# Design review: a two-helix minibinder against a tetratricopeptide repeat protein from Tumebacillus

A histidine sits in the middle of the target surface considered here, and its ring can both stack against greasy side chains and form hydrogen bonds. Around it lie tyrosines, a few small residues and several acids, all on the helices typical of tetratricopeptide repeats. The target is a tetratricopeptide repeat protein from Tumebacillus, and the sequence shown may be only one domain of it. The structures and the effects on binding described below are a prediction model's presumably reasonable guesses; nothing has been measured.

Target sequence: MSLEKKKVKALDLMEVKDYANAITLFKTIIQSPEFDTFEEKHLVYQSLGVSYLEMHAFDDAISALKASLACSPEPIETADYVTLADTHSFLSVAYEEKSAFGFDPVEGVKGAIAWH

Starting binder: MSERSKELDEAIETSEESVEFFPEALVRIVVEYEEAGDDDEKKDKFRRTFEIIMQKFMAALDRLERLRNLRARQ

Backbone model:
Amino acid sequence: MSLEKKKVKALDLMEVKDYANAITLFKTIIQSPEFDTFEEKHLVYQSLGVSYLEMHAFDDAISALKASLACSPEPIETADYVTLADTHSFLSVAYEEKSAFGFDPVEGVKGAIAWH
Amino acid sequence: MSERSKELDEAIETSEESVEFFPEALVRIVVEYEEAGDDDEKKDKFRRTFEIIMQKFMAALDRLERLRNLRARQ
């Protein structure tokens, strides 16, 4: 299966909220030799970061989202700016959720409930 | 300084660096809007892009403010 087909499958897993299997598949994609030349590396890292965030794996989410920024192309089209804005927005969410859940378990649960 | 305070200080600092993207992107979009001239389709697209990015910026600022408030209670 090509990296593109694996990426589509991982996104489908996210769509049905199977973040654990999506994470496993994204990590397989990143570890593939063909990944070095994959044009959408930053989108793979972004989606991995989002999957980690939904699983409340905040340190892993932050790491993946920063990796997305590190390999992101300079924005040319409006879609590029929106993609980067999304990555920074997810980082903002990850830092706040990490602080809410990490410092006060009772308050963190209240925050998660209010979030939903 | 406690470990929790140090972690919160790091989160605030990194979040401050991250939110700096939004004004830079917004300024760039305004430039593209003005450079589009009489192209109404491009101007409408850049205006919508500005609104999307501005909304994300405001949400990120709200989150940063909540982090700062949490830190102040430490």

The histidine is target H88. The binder is a pair of helices. In the starting model its first helix runs from target F103, where binder R4 and E7 rest, past Y95 and H88 to Y81, near binder R28 and I29. The second helix runs back the other way, from T78, beside binder F46 and T49, to S99, beside L70. Between those ends, binder F21 and F22 lie against A85 and H88, while K56 and R66 form salt bridges with target D86 and E96.

Candidate 1. The replacements are S18H and R66Y. Binder S18, midway along the first helix, hydrogen-bonds to target H88 through both its backbone and its side chain. R66, late in the second helix, forms a salt bridge with target E96. In terms of binding the target, the pair presumably makes the binder far inferior to the starting design, which remains the best design so far. The model settles on no reliable placement, so there are no new contacts to read. One likely factor is that tyrosine has no positive charge to offer E96, but the two replacements are not separated.

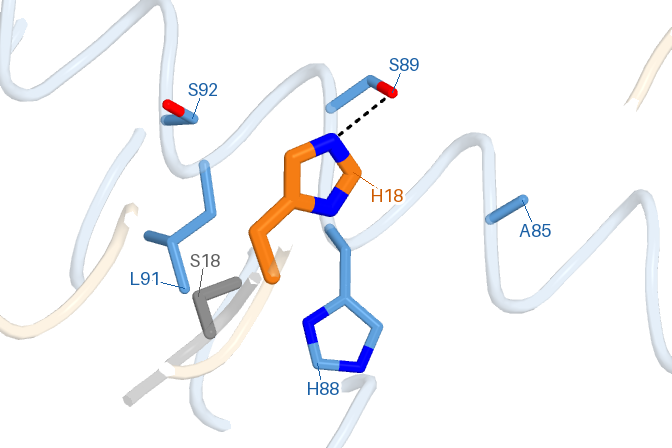
Close-up of S18H, with the old side chain in gray, the new one in orange and target residues, including A85, H88 and L91, in blue. These views use one predicted model apiece and draw its polar contacts as dashes; the discussion ignores those that don't recur across predictions.

Candidate 2. The replacements are A11G and R28Q, both on the first helix. A11 rests against target Y95, and R28 lies along target Y81. Together, A11G and R28Q are predicted to enhance affinity for the target, and both are carried forward. G11 now only grazes Y95, while Q28 keeps its place on Y81. The clearest gain is next door: binder E10 now forms a salt bridge with target K66 and both hydrogen-bonds to and leans on Y95. Attraction between opposite charges probably helps, though the model doesn't show which replacement brings it about.

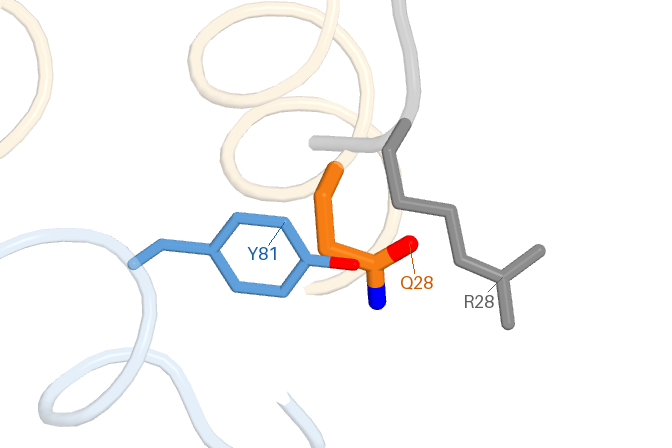
Close-up of R28Q beside target Y81.

Candidate 3. The replacements are T14E and S18A. In the best design so far, T14 nestles against target L91 and Y95 and hydrogen-bonds to Y95; S18, one turn along, hydrogen-bonds to H88 and touches it. Regarding the target, this variant is predicted to be a far worse binder than the best design so far, which stands. No dependable placement emerges. A charged glutamate is a plausible misfit beside greasy L91, but the pair leaves the effect of S18A alone unknown.

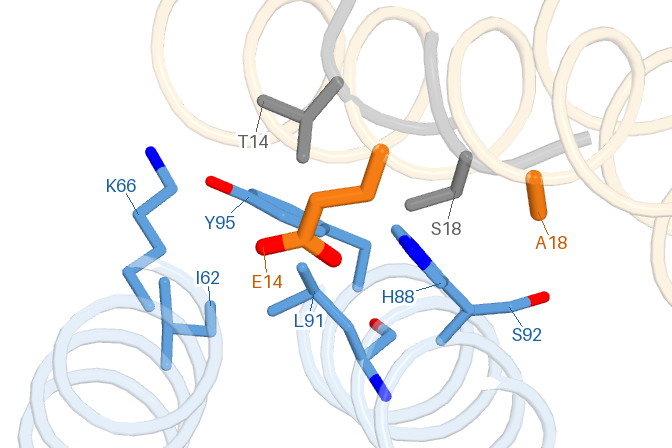
Close-up of T14E and S18A, with the variant laid onto the earlier design's pose, near target H88, L91 and Y95.

Candidate 4. S18A returns, now with F22Y. S18 still hydrogen-bonds to target H88, and the ring of F22 lies against A85 and H88. As a variant of the best design so far, this one is predicted to be a much weaker binder of the target, and it is set aside. The binder shifts, neither new residue keeps a lasting contact, and binder R63 loses its salt bridge with target E96. Tyrosine adds a polar hydroxyl to a ring that sat against A85, which may contribute.

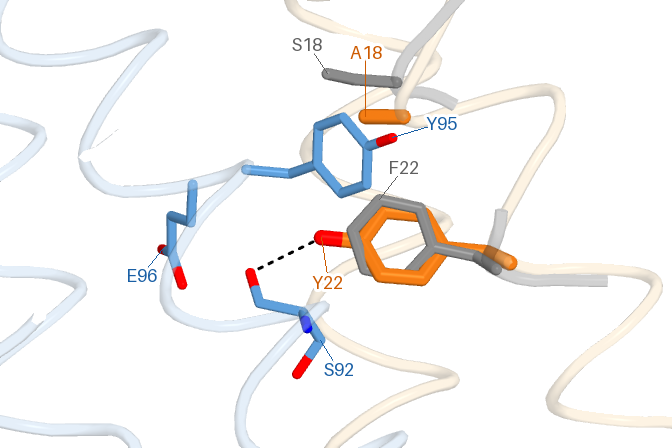
Close-up of F22Y and S18A, with the old binder laid onto the new pose, near target S92, Y95 and E96.

Candidate 5. The replacements are L8M and E10F, near the start of the first helix. L8 sits against target F103; E10 pairs with K66 and both hydrogen-bonds to and leans on Y95. The double variant is predicted to engage the target less strongly than the best design so far, which is kept. M8 moves over to S99, and F10 merely grazes K66. Binder I29 gains Y81 and L70 gains A100, but T14 loses L91, S18 loses its packing on H88 and F21 loses Y81. Phenylalanine cannot replace glutamate's charge opposite K66, a likely part of the loss.

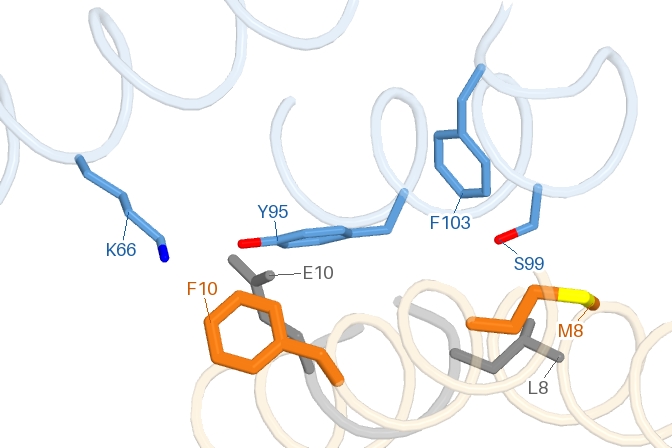
Close-up of E10F and L8M near target K66, Y95, S99 and F103.

Candidate 6. The replacements are S18Q and I29N. S18 hydrogen-bonds to target H88 and touches it, and I29, further along the same helix, rests on T78. In the computational screen, the pair is predicted to weaken binding sharply, so the best design so far is unchanged. The binder adopts a different pose in which neither new side chain holds a lasting contact. Glutamine is considerably larger than serine and may not fit in the space beside H88, though I29N could also be responsible.

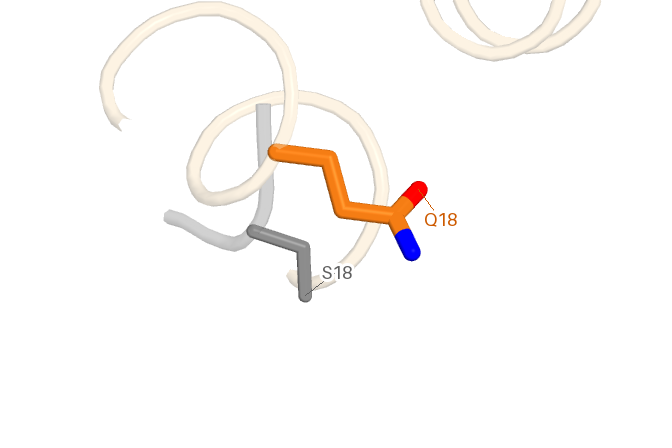
Close-up of S18Q, with the old binder laid onto the new pose and no target residue close enough to be drawn.

Candidate 7. The replacements are L8H and K56I. L8 sits against target F103, and K56, in the middle of the second helix, forms a salt bridge with D86. In terms of binding the target, they presumably make the binder inferior to the best design so far, which is retained. H8 hydrogen-bonds to S99 instead of resting on F103, and I56 settles on A85. Binder I29 gains Y81 and L67 gains E96, while F21 loses Y81. Isoleucine is uncharged and leaves D86 without its partner, a reasonable suspect.

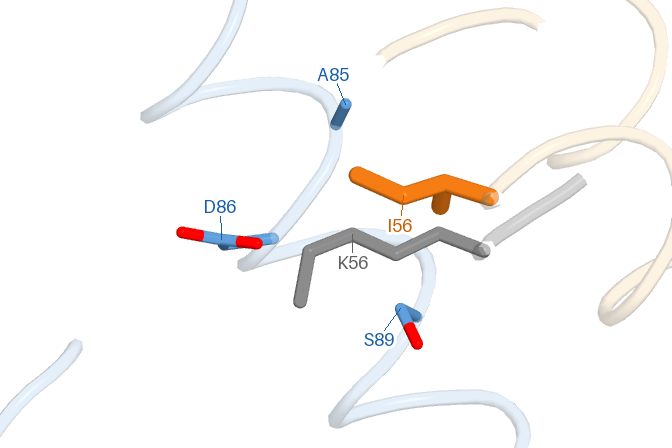
Close-up of K56I near target A85, D86 and S89.

Candidate 8. The replacements are E10Q and R63S. E10 pairs with target K66 and holds Y95; R63, on the second helix, lies across S92, V93 and E96 and forms a salt bridge with E96. The E10Q and R63S substitution is predicted to reduce affinity for the target by a wide margin, and neither change is kept. Q10 finds no lasting contact. S63 still hydrogen-bonds to E96, and binder L67 gains E96, but T14 loses L91. Both replacements are neutral, so two attractions between opposite charges disappear at once, which probably matters.

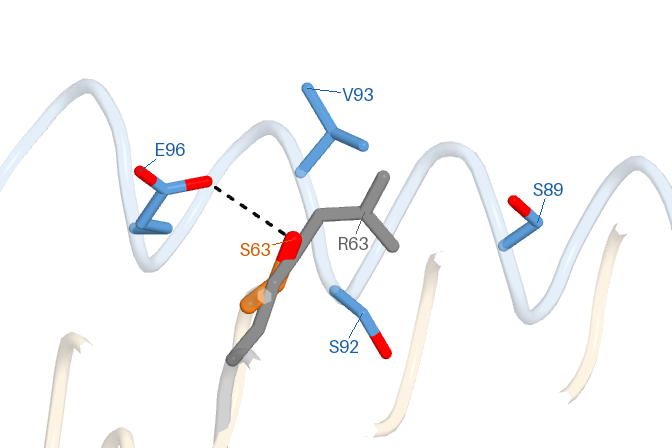
Close-up of R63S near target S89, S92, V93 and E96.

Candidate 9. The same two positions take aromatic side chains, E10W and R63Y. The contacts at stake are again E10 with target K66 and Y95, and R63 with S92, V93 and E96. Regarding the target, this variant is predicted to be a far worse binder than the best design so far, which stands. W10 still lies on Y95, and Y63 still covers S92, V93 and E96. Binder I29 gains Y81, but T14 loses L91, F21 loses Y81 and R66 loses its salt bridge with E96. Since much of the local packing survives, the missing charges are the likelier problem.

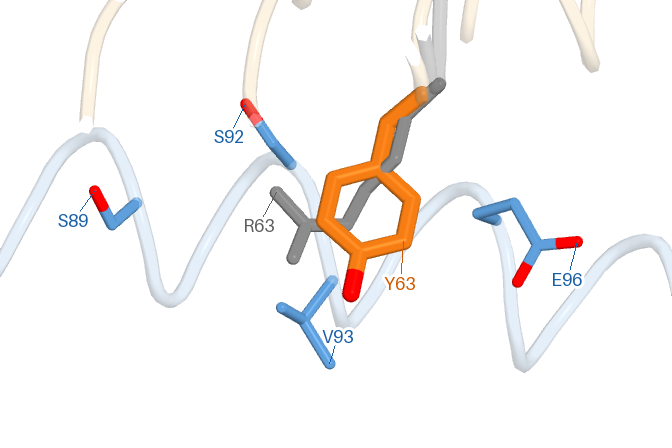
Close-up of R63Y near target S89, S92, V93 and E96.

Candidate 10. The replacements are R4N and I53V. R4, at the start of the first helix, rests on target F103; I53, on the second, lightly brushes V82 and A85. As a variant of the best design so far, this is predicted to be a much weaker binder, and it is not adopted. N4 stays on F103 and V53 sits more firmly on A85. Binder E7 gains a salt bridge with K98 but also comes close to target D59, whose like charge should repel it. E10 loses K66 and R63 loses its salt bridge with E96. These contacts do not fully explain so large a drop.

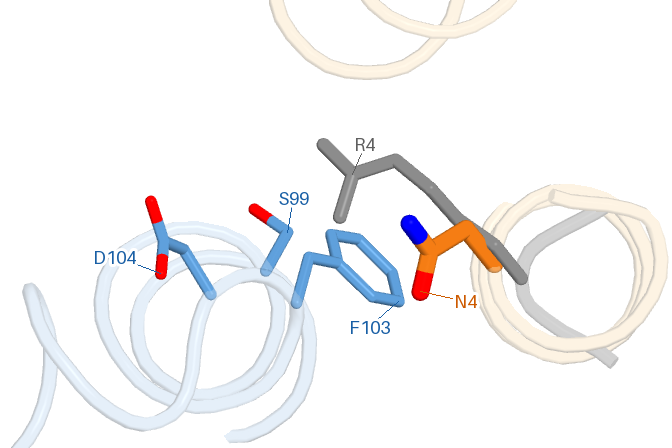
Close-up of R4N near target S99, F103 and D104.

Candidate 11. The replacements are L8Y and R63E. L8 sits against target F103, and R63 forms a salt bridge with E96 while lying over S92 and V93. The variant is predicted to engage the target far less strongly than the best design so far, which remains in place. The model commits to no placement. The probable reason is electrostatic: R63E puts a negative charge where a positive one faced the acid E96. L8Y may add to the damage.

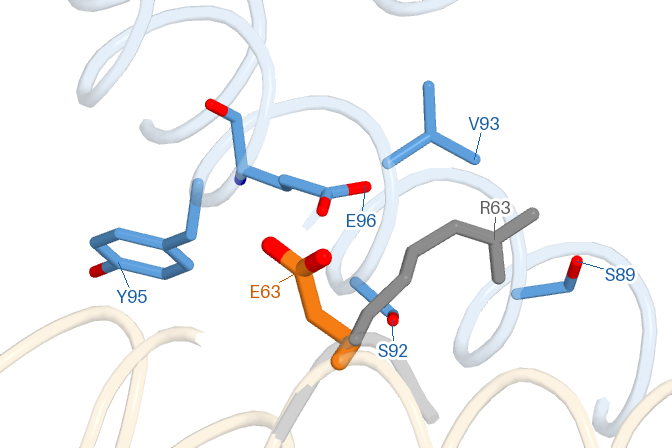
Close-up of R63E, with the variant laid onto the earlier design's pose, near target S92, V93 and E96.

Candidate 12. The replacements are F21Y and I53L. F21 is buried among target Y81, L84, A85 and H88, while I53 brushes V82 and A85. In the computational screen, the pair is predicted to weaken binding greatly, and the best design so far is unchanged. The binder takes another pose. Y21 hydrogen-bonds to H88, including its backbone, and lies against L91, S92 and Y95; L53 reaches H88 and S92. These contacts look respectable and do not explain the result. Perhaps the added hydroxyl is unwelcome in the greasy setting of L84 and A85.

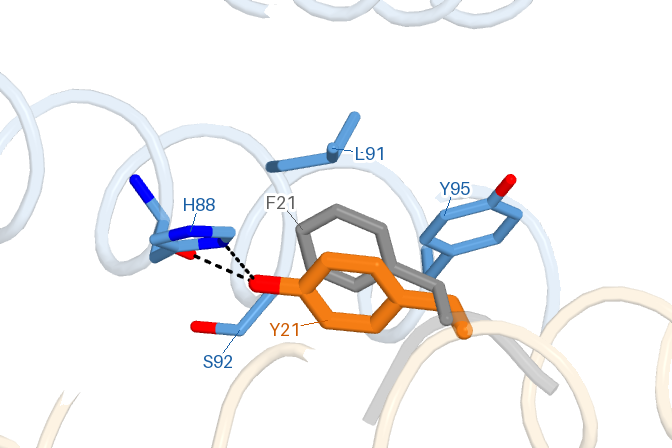
Close-up of F21Y, with the old binder laid onto the new pose, near target H88, L91, S92 and Y95.

Candidate 13. The replacements are F22H and R66H. F22 rests on target A85 and H88, and R66 forms a salt bridge with E96. In terms of binding the target, they presumably make the binder far inferior to the best design so far, which is kept. Again there is no trustworthy pose. Histidine is smaller and more polar than phenylalanine, a likely handicap against A85, although the change at position 66 may share the blame.

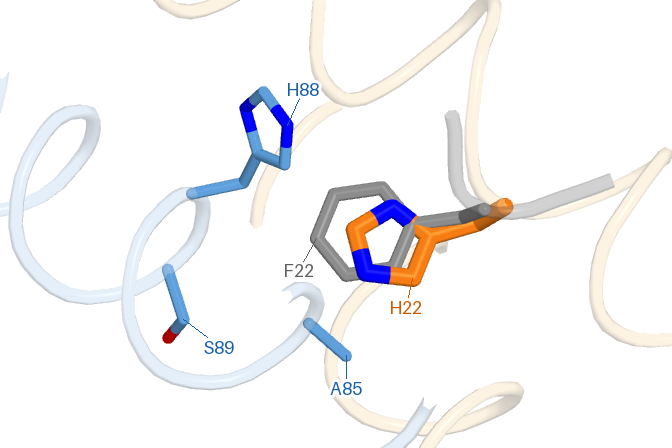
Close-up of F22H, with the variant laid onto the earlier design's pose, near target A85, H88 and S89.

Candidate 14. The replacements are G11E and A60Y. G11 grazes target Y95, and A60, on the second helix, grazes S92. The G11E and A60Y substitution is predicted to reduce affinity for the target severely, so neither is carried forward. Yet E11 leans on Y95, forms a salt bridge with K98 and hydrogen-bonds to S99, while Y60 covers H88 and S92. Binder K45 also gains T78, and L70 gains S99. Against this, E10 loses both K66 and Y95. Both new side chains are much bulkier and may disturb the fit, but the contacts alone do not account for the drop.

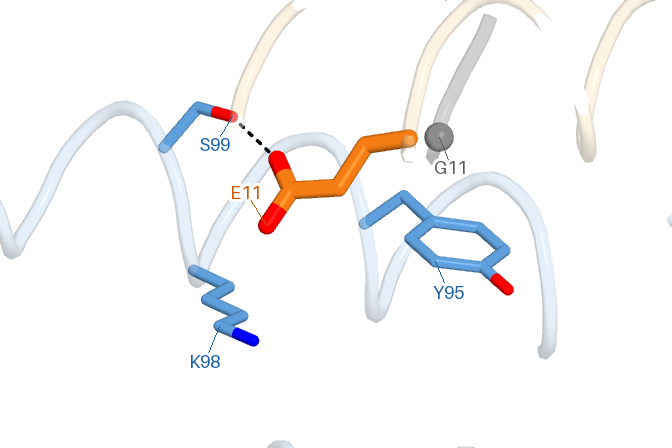
Close-up of G11E near target Y95, K98 and S99.

Candidate 15. The replacements are E7S and L67F. E7 rests on target F103, and L67, near the end of the second helix, skims Y95, E96 and S99. Regarding the target, the variant is predicted to be a far worse binder than the best design so far, which stands. S7 stays on F103 and F67 sits firmly on Y95 and E96, but the binder shifts, E10 loses K66 and F22 loses H88. The larger ring of phenylalanine may push the helices out of position.

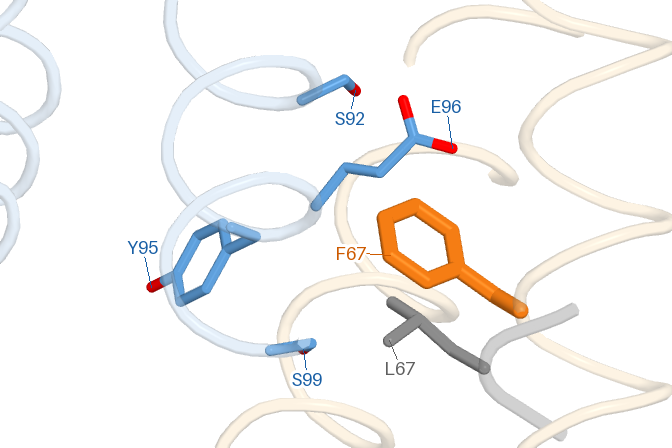
Close-up of L67F near target S92, Y95, E96 and S99.

Candidate 16. The replacements are R4V and T49K, on different helices. R4 rests on target F103, and T49 on T78. As a variant of the best design so far, this is predicted to be a much weaker binder of the target, and it is dropped. No reliable placement is found, so the contacts offer no explanation. Valine is shorter than arginine and uncharged, which may cost something at the F103 end, but T49K is just as open to suspicion.

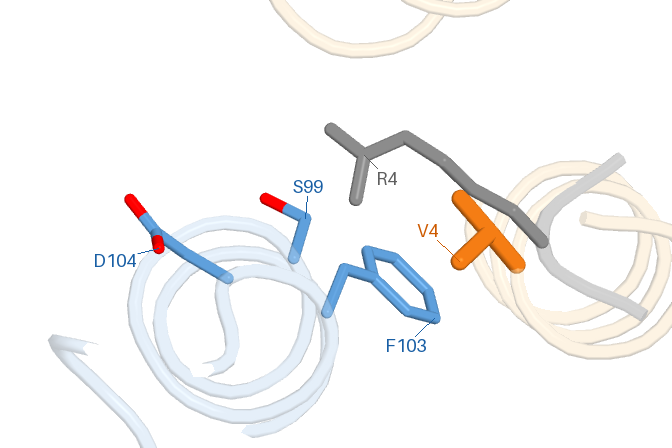
Close-up of R4V, with the variant laid onto the earlier design's pose, near target S99, F103 and D104.

Candidate 17. The replacements are T14V and F22H. T14 touches target L91 and Y95 and hydrogen-bonds to Y95; F22 lies on A85 and H88. The variant is predicted to engage the target far less strongly than the best design so far, which is retained. The pose is again unreliable. Valine is close to threonine in size but has no hydroxyl to hydrogen-bond with Y95, a plausible cost alongside the loss of the phenylalanine ring.

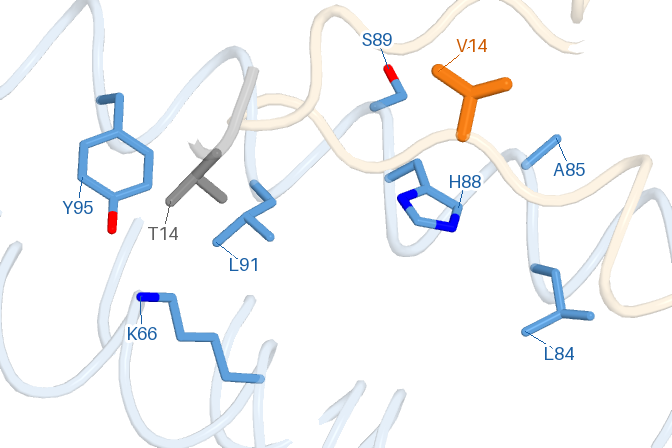
Close-up of T14V, with the variant laid onto the earlier design's pose, near target H88, L91 and Y95.

Candidate 18. S18A appears once more, now with F46K. S18 hydrogen-bonds to target H88 and touches it; F46, early in the second helix, rests on T78. In the computational screen, the pair is predicted to strengthen binding, and both replacements are carried forward. The binder shifts. A18 lies against A85 and H88, while K46 has no lasting target contact. Binder R4 gains S99, and E7 gains K98 with a salt bridge. In exchange, E10 loses K66 and its hydrogen bond to Y95, and T14 loses its packing on Y95. Small, nonpolar alanine plausibly suits the space beside A85, but F46K may contribute too.

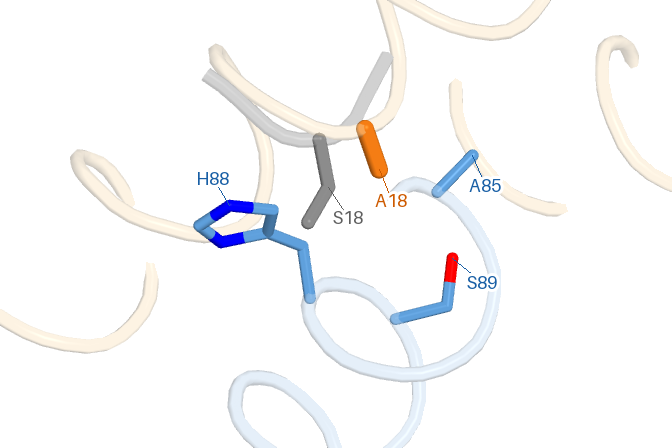
Close-up of S18A, with the old binder laid onto the new pose, near target A85, H88 and S89.

Candidate 19. The replacements are F22V and L70R. F22 now rests on target A85, and L70, near the end of the second helix, skims E96. In terms of binding the target, they presumably make the binder inferior to the best design so far, which is unchanged. V22 only grazes A85. The side chain of R70 hydrogen-bonds to the backbone of E96 and to S99, but elsewhere E7 loses S99 and Q28 loses its hydrogen bond to T78. Valine is smaller than phenylalanine and fills less space, a likely weakness.

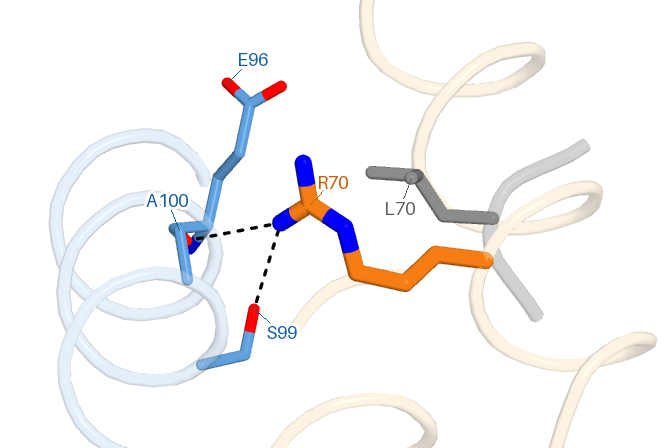
Close-up of L70R near target E96, S99 and A100.

The overall best is therefore the design from candidate 18, which carries A11G, R28Q, S18A and F46K. It is predicted to bind far better than the starting design.

Final binder: MSERSKELDEGIETSEEAVEFFPEALVQIVVEYEEAGDDDEKKDKKRRTFEIIMQKFMAALDRLERLRNLRARQ

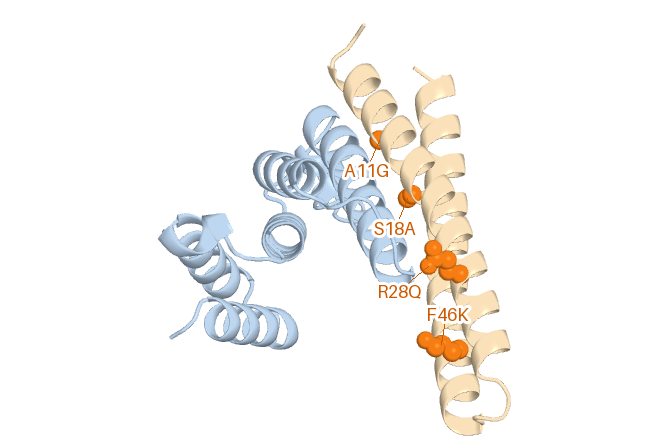
The whole final complex, with the target in pale blue, the binder in pale orange and the side chains that differ from the start as orange spheres.

What this target wants, as far as the predictions go, is a greasy center held by well-placed charges. Most replacements came in pairs, so these lessons concern positions more than proven single effects.

At the center, the predictions favor phenylalanine at binder positions 21 and 22, against target L84, A85 and H88. Every tyrosine, histidine or valine there belongs to a losing pair. Position 18 favors a small residue: alanine appears in the final design, whereas histidine and glutamine accompany large losses. Alanine also fails in two pairs, so it depends on its partners. Threonine at 14 suits the site, hydrogen-bonding to H88 in the final model; glutamate and valine both accompany large losses.

Around that center, charge should oppose charge. Arginines at 63 and 66 face target E96, lysine at 56 faces D86, and glutamate at 7 faces K98. Neutral or acidic side chains at 63 do poorly, as do neutral or weakly basic ones at 66. Glutamate at 10 is also worth keeping, since every replacement there loses, although the final model keeps its packing on Y95 without the K66 salt bridge.

Near F103, keep arginine at 4 and leucine at 8. At the other end, Q28 hydrogen-bonds to T78 and to the backbone of I76, while position 46 tolerates lysine without needing a contact. One blemish remains: binder E32 sits close to target E77, and their like charges should repel, so a neutral side chain there is a reasonable but untested idea.

Above all, avoid judging a replacement by its own new contacts. Several candidates gain attractive local contacts and are still predicted to bind much worse, often as partnerships elsewhere in the interface are lost.